# A nanobody on the helical face of a NifU family protein

The starting design is a nanobody (VHH) that lies across the helices of a NifU family protein from Oscillibacter, using all three CDR loops and part of its framework.

Target sequence: MEKRVKDLIAEINSFTSEGGFSVKFIALTAENVVKLRLEGPEVAAAQATMKSVIEQMAKTYMPEISGLEFV

Starting nanobody: QVQLVESGGGLVQAGGSLRLSCAASGATDGIILYTWFRQAPGKEREFVAAVVVGDGITTYLPSVKGRFTISRDNAKNTVYLQMSSLKPEDTAVYYCGGLELLPGGRRLLAYYWGQGTQVTVSS

Folding the sequences together gives this model.
């Protein structure tokens, strides 16, 4: 599961790099919560959008993920 | 297979308004995010705005927040960028982008870009 999460993040990073953003995988908890860090300019403005996008991807490809947190 | 075509660019005086359109065609059902980026000569491409399909969450570059509005018309498969209070520093080529969730296979995502539309704001 962790490898699949990292692969998903790598795919979204190929898109976000055009805006100078990157998403870093931090951890996958025992409860299947994925912890991420968004890096880049004006990161606070982008977090809600990125969270929504990654949640939709997870629901589609990895329904076993129980939650998503930016740290 | 998604095609994005921008339109609505042009020359406008500072303080003026323009509405950009991005027509999406093809198999658009998998698109989860639409974006606008811009690129001025000699500068890197810059994020401007995004809208998430479904929940409608929007995000804006802080320097355009309150002046630009991204919106979407589902019936027309069209994304808009309403620009007001335009400034010379908004001069750039504006690109529409789309992020698609792919059905299974090696790749999970595809992203698409239009050809761009020029916006020039004169002082």
């Amino acid at each position: 599961m962790e490898k699949r999460v990292k692969d998903l993040i790598a795919e979204i990073n190929s898109f976000t790099s055009e805006g100078g953003f990157s998403v870093k995988f931090i951890a996958l908890t025992a409860e299947n919560v994925v912890k991420l860090r968004l890096e880049g300019p004006e990161v606070a403005a982008a977090q809600a959008t990125m969270k929504s996008v990654i949640e939709q991807m997870a629901k589609t490809y990895m329904p076993e993920i129980s939650g998503l947190e930016f740290v | 297979q998604v095609q994005l075509v921008e339109s609505g660019g042009g020359l406008v005086q500072a303080g003026g308004s323009l509405r950009l359109s991005c027509a999406a065609s093809g198999a658009t059902d998998g698109i989860i995010l639409y974006t606008w980026f811009r690129q001025a000569p000699g500068k890197e491409r810059e994020f401007v705005a995004a809208v998430v399909v479904g929940d409608g969450i929007t995000t804006y570059l802080p320097s355009v927040k309150g002046r630009f509005t991204i919106s979407r018309d589902n019936a027309k498969n069209t994304v808009y960028l309403q620009m007001s209070s335009l400034k010379p520093e908004d001069t750039a080529v504006y690109y529409c982008g789309g992020l698609e969730l792919l059905p299974g296979g090696r790749r999970l995502l595809a992203y698409y870009w239009g050809q761009g539309t020029q916006v020039t704001v004169s002082s």

CDR1 places L33 against target F15 and V53, while CDR2 follows the target helix from A45 to Q56. CDR3 makes backbone hydrogen bonds to target E11 and Y61, and framework R45 forms a salt bridge with target E18.

Every structure and binding outcome here is computed, not measured. Numbering is sequential along each chain and follows no antibody scheme. All edits are in the nanobody, and each variant is built from and compared with the reference, the best design so far.

## CDR1 and the centre of the interface

What does L33S+L102D do to the starting design? It is predicted to weaken binding. The variant has no reliable pose. Serine may be too small to cover target F15 and V53 as leucine did, but the new charge near target Y61 could also contribute.

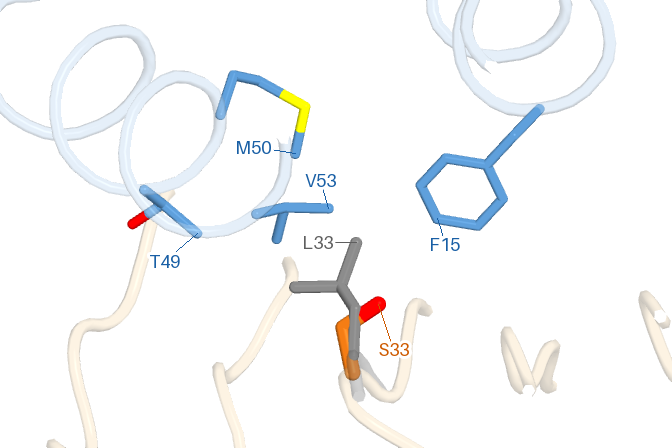
L33S beside target F15, T49, M50 and V53, with the old side chain gray, the new one orange and target residues blue. Dashes in these pictures mark polar contacts in a single prediction; some don't hold up in repeat predictions, and the text doesn't count them.

How does L33R+L102Y+L108M fare? Predicted binding is far weaker, and the nanobody's placement becomes uncertain. Arginine would bring charge into a largely nonpolar patch, though the other edits also alter residues that bond to target Y61.

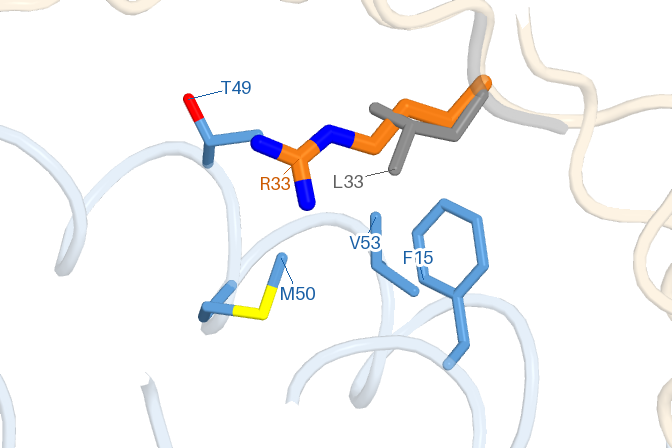
L33R near target F15, T49, M50 and V53, with the variant laid onto the reference pose.

What about I32F+A50L? This pair is predicted to weaken binding greatly. Binder I32 rested against target V53 and Q56, and A50 just reached target T49. Larger side chains might crowd that helix, but there is no dependable pose to confirm it.

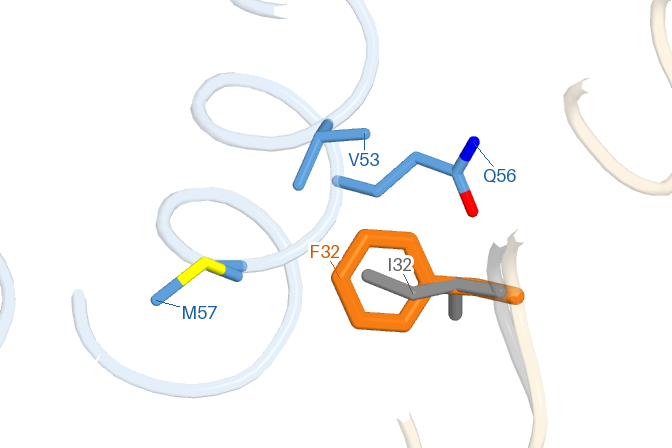
I32F near target V53, Q56 and M57, superimposed on the reference pose.

What follows from L33Y+G54N? It is predicted to strengthen binding and becomes the reference. Tyrosine keeps leucine's contacts with target F15 and V53 and extends to T49 and M50, suggesting that its ring fills the space between the helices better. Binder N54 adds a hydrogen bond to target Q56 as binder V53 loses its own, and framework F47 gains target A45 and A46. Either edit could supply the benefit.

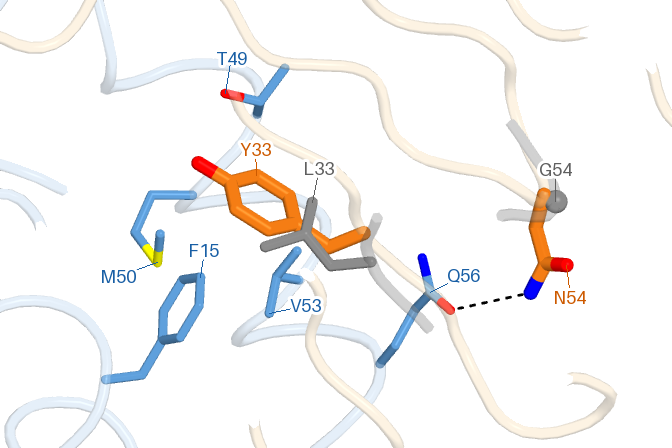
L33Y+G54N with target F15, T49, M50, V53 and Q56.

How does this reference respond to I32L+L99F? Modelled binding weakens sharply, with no trustworthy pose. Binder L99 already shares target F15 with binder Y33, so another ring may not fit, although the altered branching at position 32 could matter too.

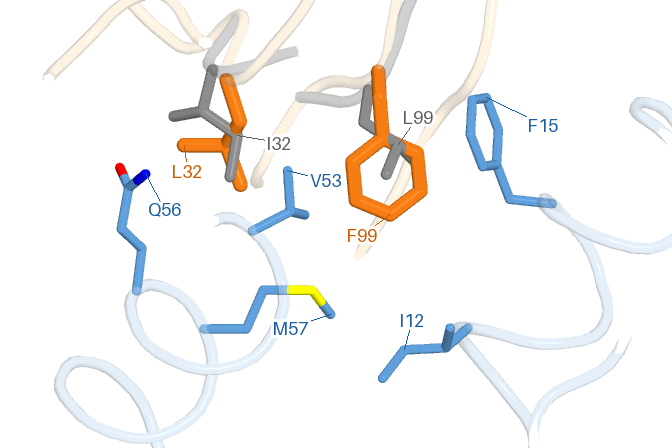
I32L+L99F among target I12, F15, V53, Q56 and M57.

## The CDR2 and CDR3 flanks

What is the effect of T35S+N54S+I57L? The set is predicted to weaken binding. Binder S54 still bonds to target Q56, and L57 still meets target A48 and T49. However, S35 lacks threonine's methyl group and loses target F15, while binder V52 leaves target S52. These packing losses may outweigh a new bond from binder W113 to target E18.

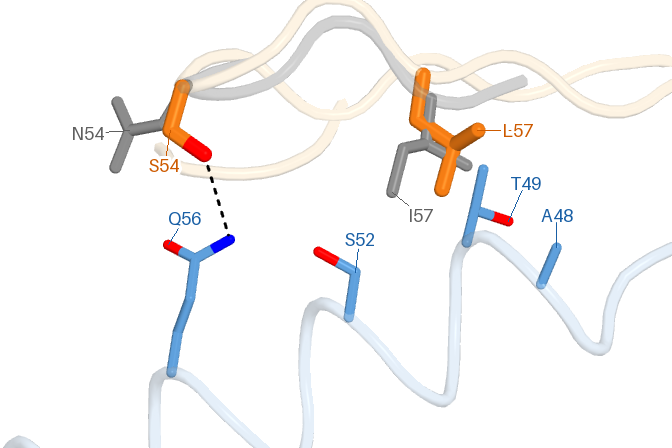
N54S+I57L beside target A48, T49, S52 and Q56.

Where does T58I+L108Y+Y111P lead? Predicted binding strengthens, and all three edits carry forward. Binder Y108 retains the backbone bonds to target E11 and Y61, while its larger side chain also reaches target D7 and L8. P111 keeps target F15 but gives up S14, and position 58 still only grazes target T49. The wider coverage by Y108 is a plausible cause, though it is not tested alone.

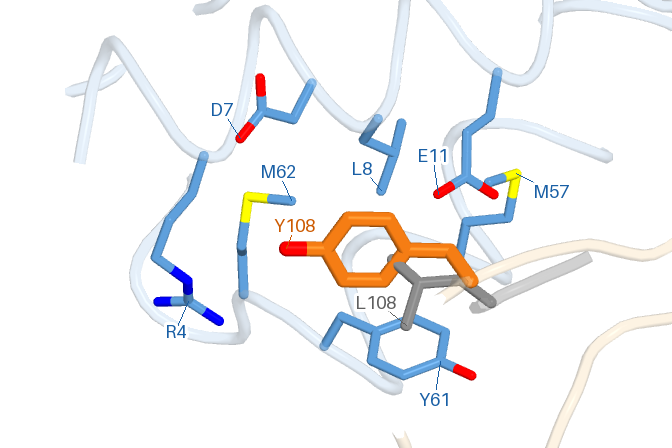
L108Y with target D7, L8, E11, Y61 and their neighbours.

What happens with Y33L+I57L? It is predicted to weaken binding substantially. Binder L33 holds target F15 and V53 but no longer reaches T49 or M50, and L57 only skims target A48, T49 and S52. Both changes appear to loosen packing on the same helix.

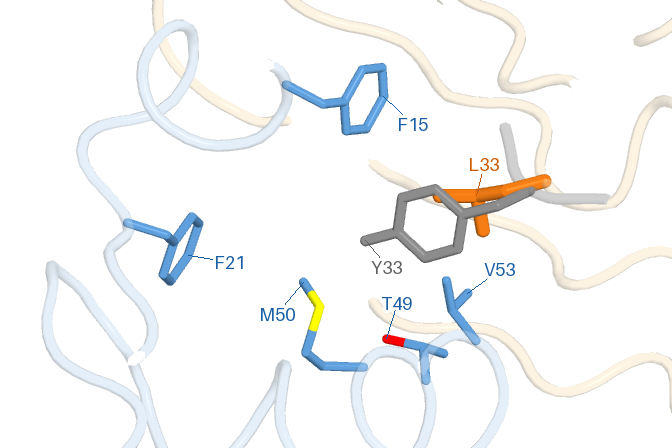
Y33L among target F15, F21, T49, M50 and V53.

And Y33S+L101F+P103M? Computed binding is much weaker, and no clear pose emerges. Serine removes the central ring, while the other edits add bulk where CDR3 met target M57 and Y61. Their effects cannot be separated.

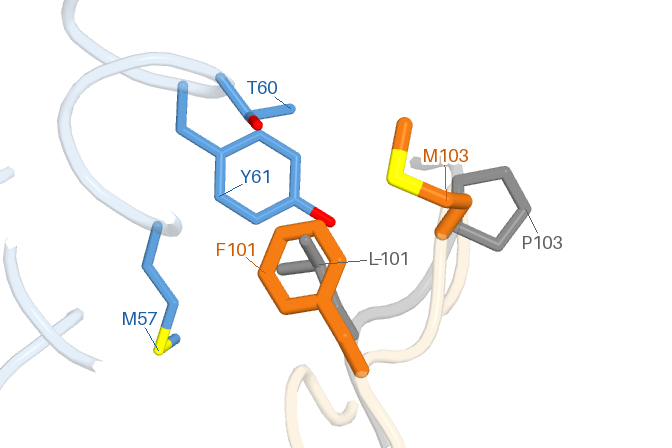
L101F+P103M near target M57, T60 and Y61.

What comes of L109I+P111G? The pair is predicted to strengthen binding and gives the new reference. Binder I109 keeps the backbone bond to target E11 and the packing against E11, I12 and M57, while G111 nearly lets go of target F15. The contacts do not explain the gain; glycine might let the loop settle with less strain.

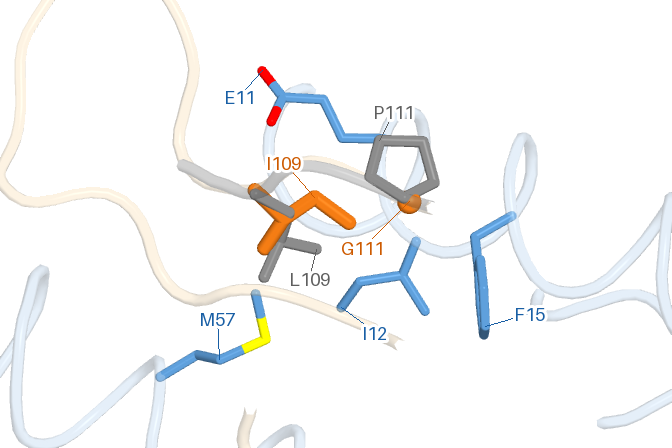
L109I+P111G with target E11, I12, F15 and M57.

How does T59V+I109V+G111K compare? Binding is predicted to weaken markedly. Binder V59 lacks threonine's hydroxyl and loses the hydrogen bond to target T49, along with contact with A48. The shorter V109 no longer reaches target I12. K111 gains a hydrogen bond to target S14, apparently too little to compensate.

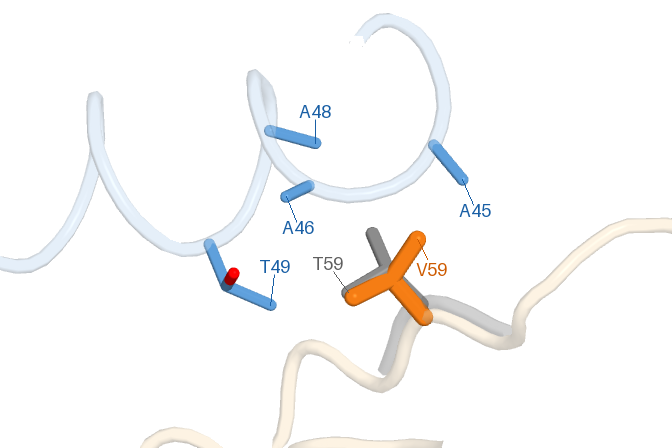
T59V beside target A45, A46, A48 and T49.

What do the edits T35V+L102I+I109L bring? They are predicted to weaken binding. All three positions keep their target partners, so the direct contacts offer no explanation. Farther away, framework F47 and P62 lose target F21 and E42 respectively, perhaps reflecting a shift in how the nanobody sits.

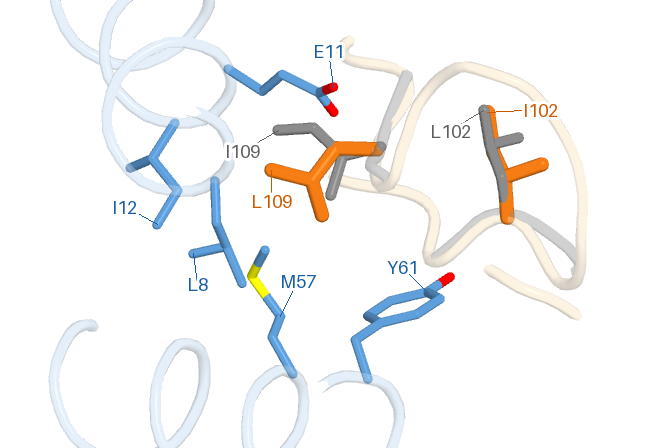
L102I+I109L with target L8, E11, I12, M57 and Y61.

## Along the target helix from A45 to Y61

What does Y33Q+I57H do? It is predicted to weaken binding severely, leaving the pose unresolved. Both replacements are polar, which probably suits the surface less well: Y33 covered target F15, M50 and V53, and I57 lay against target A48 and T49.

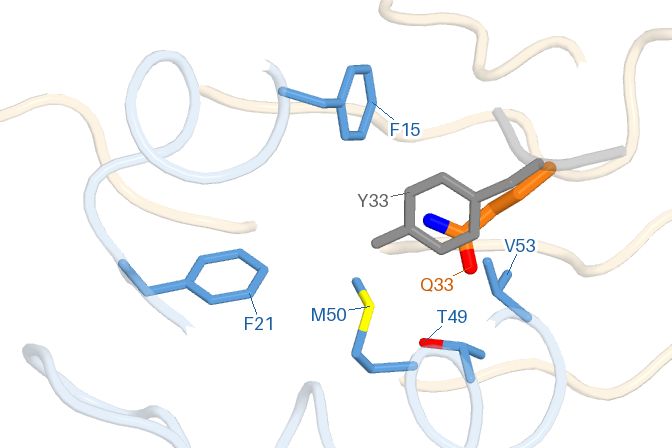
Y33Q among target F15, F21, T49, M50 and V53.

How about V52Y+L101T? Predicted binding falls steeply, again without a reliable placement. Tyrosine may be too large where valine met target T49 and S52, and threonine offers less nonpolar surface than leucine did to target M57, T60 and Y61.

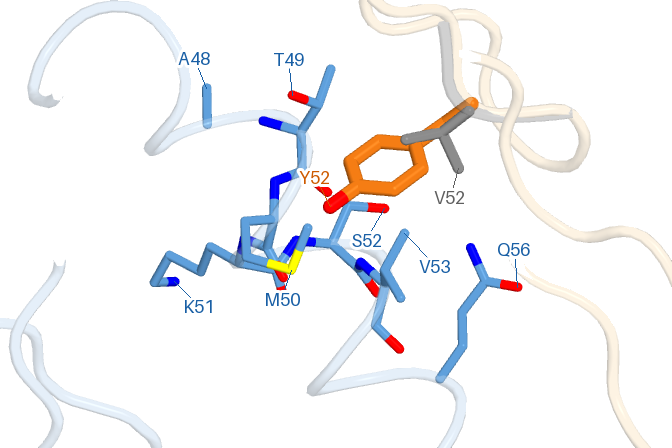
V52Y near target T49, S52, V53 and Q56, overlaid on the reference pose.

What results from L102P+G111P? The variant is predicted to weaken binding considerably. The backbone bond to target Y61 survives and P111 regains target F15, but binder Y108 and W113 lose target M62 and G19 respectively. These modest changes hardly account for the drop. Two added prolines may restrict CDR3 too much.

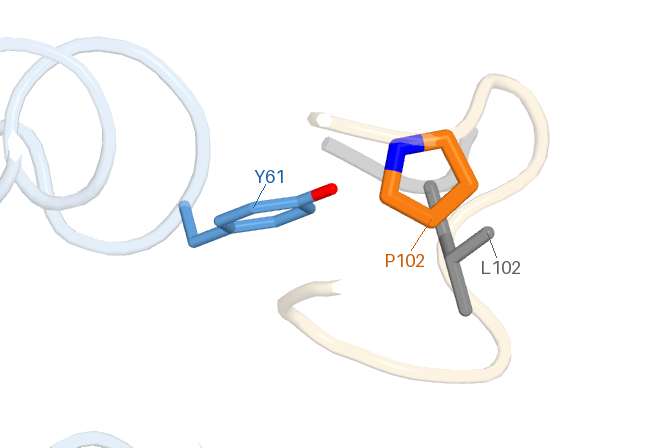
L102P beside target Y61.

Where does Y33L+N54G+I109V leave the design? Its modelled binding is far weaker. Of tyrosine's partners, L33 retains only target V53. G54 gives up a faint contact with target Q56, and V109 again loses target I12. Every edit shrinks a side chain, which suggests an underfilled interface.

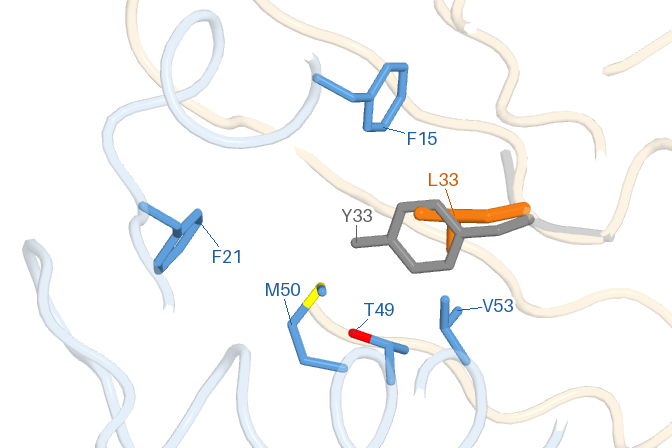
Y33L with target F15, F21, T49, M50 and V53.

What is the outcome of L102F+G111Q? Predicted binding is about unchanged, so the reference stays. F102 preserves the bond to target Y61, as a backbone interaction can with many side chains. Q111 bonds to target S14 and rests on F15, possibly offsetting the lost contacts of binder T35 with target F15 and binder I109 with target I12.

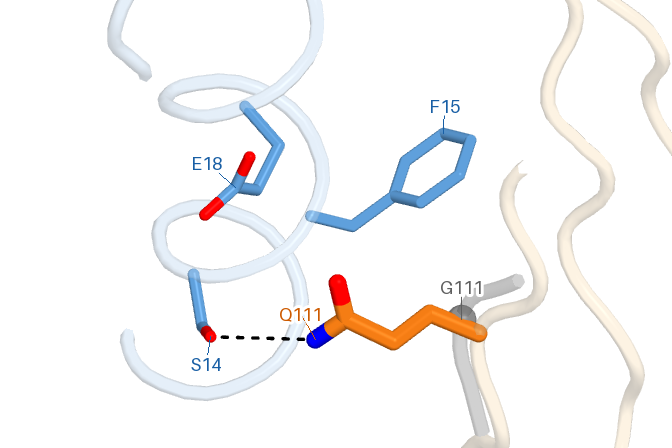
G111Q beside target S14, F15 and E18.

How does V51A+V52G+P103A turn out? It is predicted to weaken binding by a wide margin. Binder V51 and P103 had little target contact, whereas V52 sat against target T49 and S52, which glycine no longer reaches. That gap is a likely contributor, although trimming adjacent valines could also destabilize CDR2.

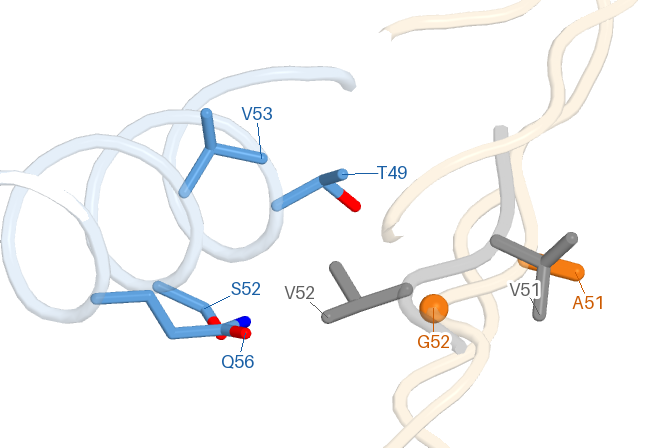
V51A+V52G near target T49, S52, V53 and Q56.

What happens with I57L+T59E? Computed binding stays roughly level, and the reference is kept. L57 maintains contact with target A48 and T49. E59 still bonds to target T49 and adds hydrogen bonds to the backbone of target Q47, A48 and T49. The cost of stripping water from a charged group may cancel their benefit.

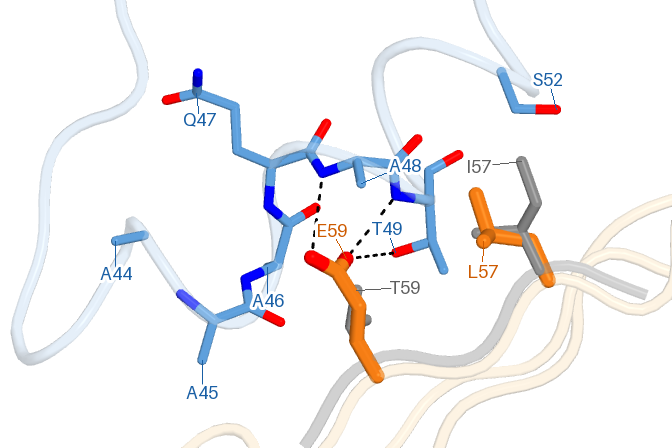
I57L+T59E with target A45, A46, Q47, A48 and T49.

## The whole interface

The best design carries L33Y+G54N+T58I+L108Y+L109I+Y111G and is predicted to bind far more strongly than the start.

Final nanobody: QVQLVESGGGLVQAGGSLRLSCAASGATDGIIYYTWFRQAPGKEREFVAAVVVNDGIITYLPSVKGRFTISRDNAKNTVYLQMSSLKPEDTAVYYCGGLELLPGGRRYIAGYWGQGTQVTVSS

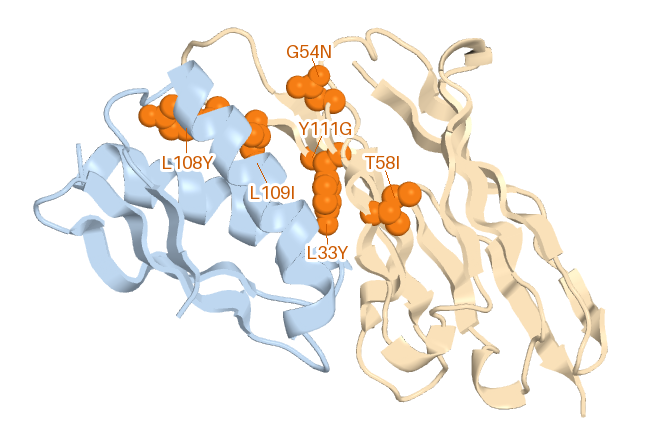
The final complex, with the target pale blue, the binder pale orange and side chains that differ from the start as orange spheres.

What does this target want from a binder? Since every variant combines edits, preferences at single positions are inferences. At the centre, the predictions favor tyrosine at binder position 33, spanning target F15, T49, M50 and V53. Every variant that replaces it has much weaker predicted binding.

In CDR3, they favor a broad aromatic at 108 over target D7, L8, E11 and Y61, isoleucine at 109 reaching target I12, and leucine at 101 against target M57 and Y61. The backbones of binder 102, 108 and 109 anchor this loop to target E11 and Y61, while position 111 needs no large side chain.

In CDR2, they favor compact nonpolar residues at 50, 52 and 57, with a side chain at 59 that can hydrogen-bond to target T49. Framework F37, R45 and W113 meet the region around target E18, though no alternatives are tried there.

The predictions argue against smaller or charged residues at binder 33, extra bulk at 32, 50, 52 or 99, glycine at 52, valine at 59 or 109, and prolines at both 102 and 111. Extra hydrogen bonds do not reliably improve predicted binding, so preserve the close nonpolar fit first.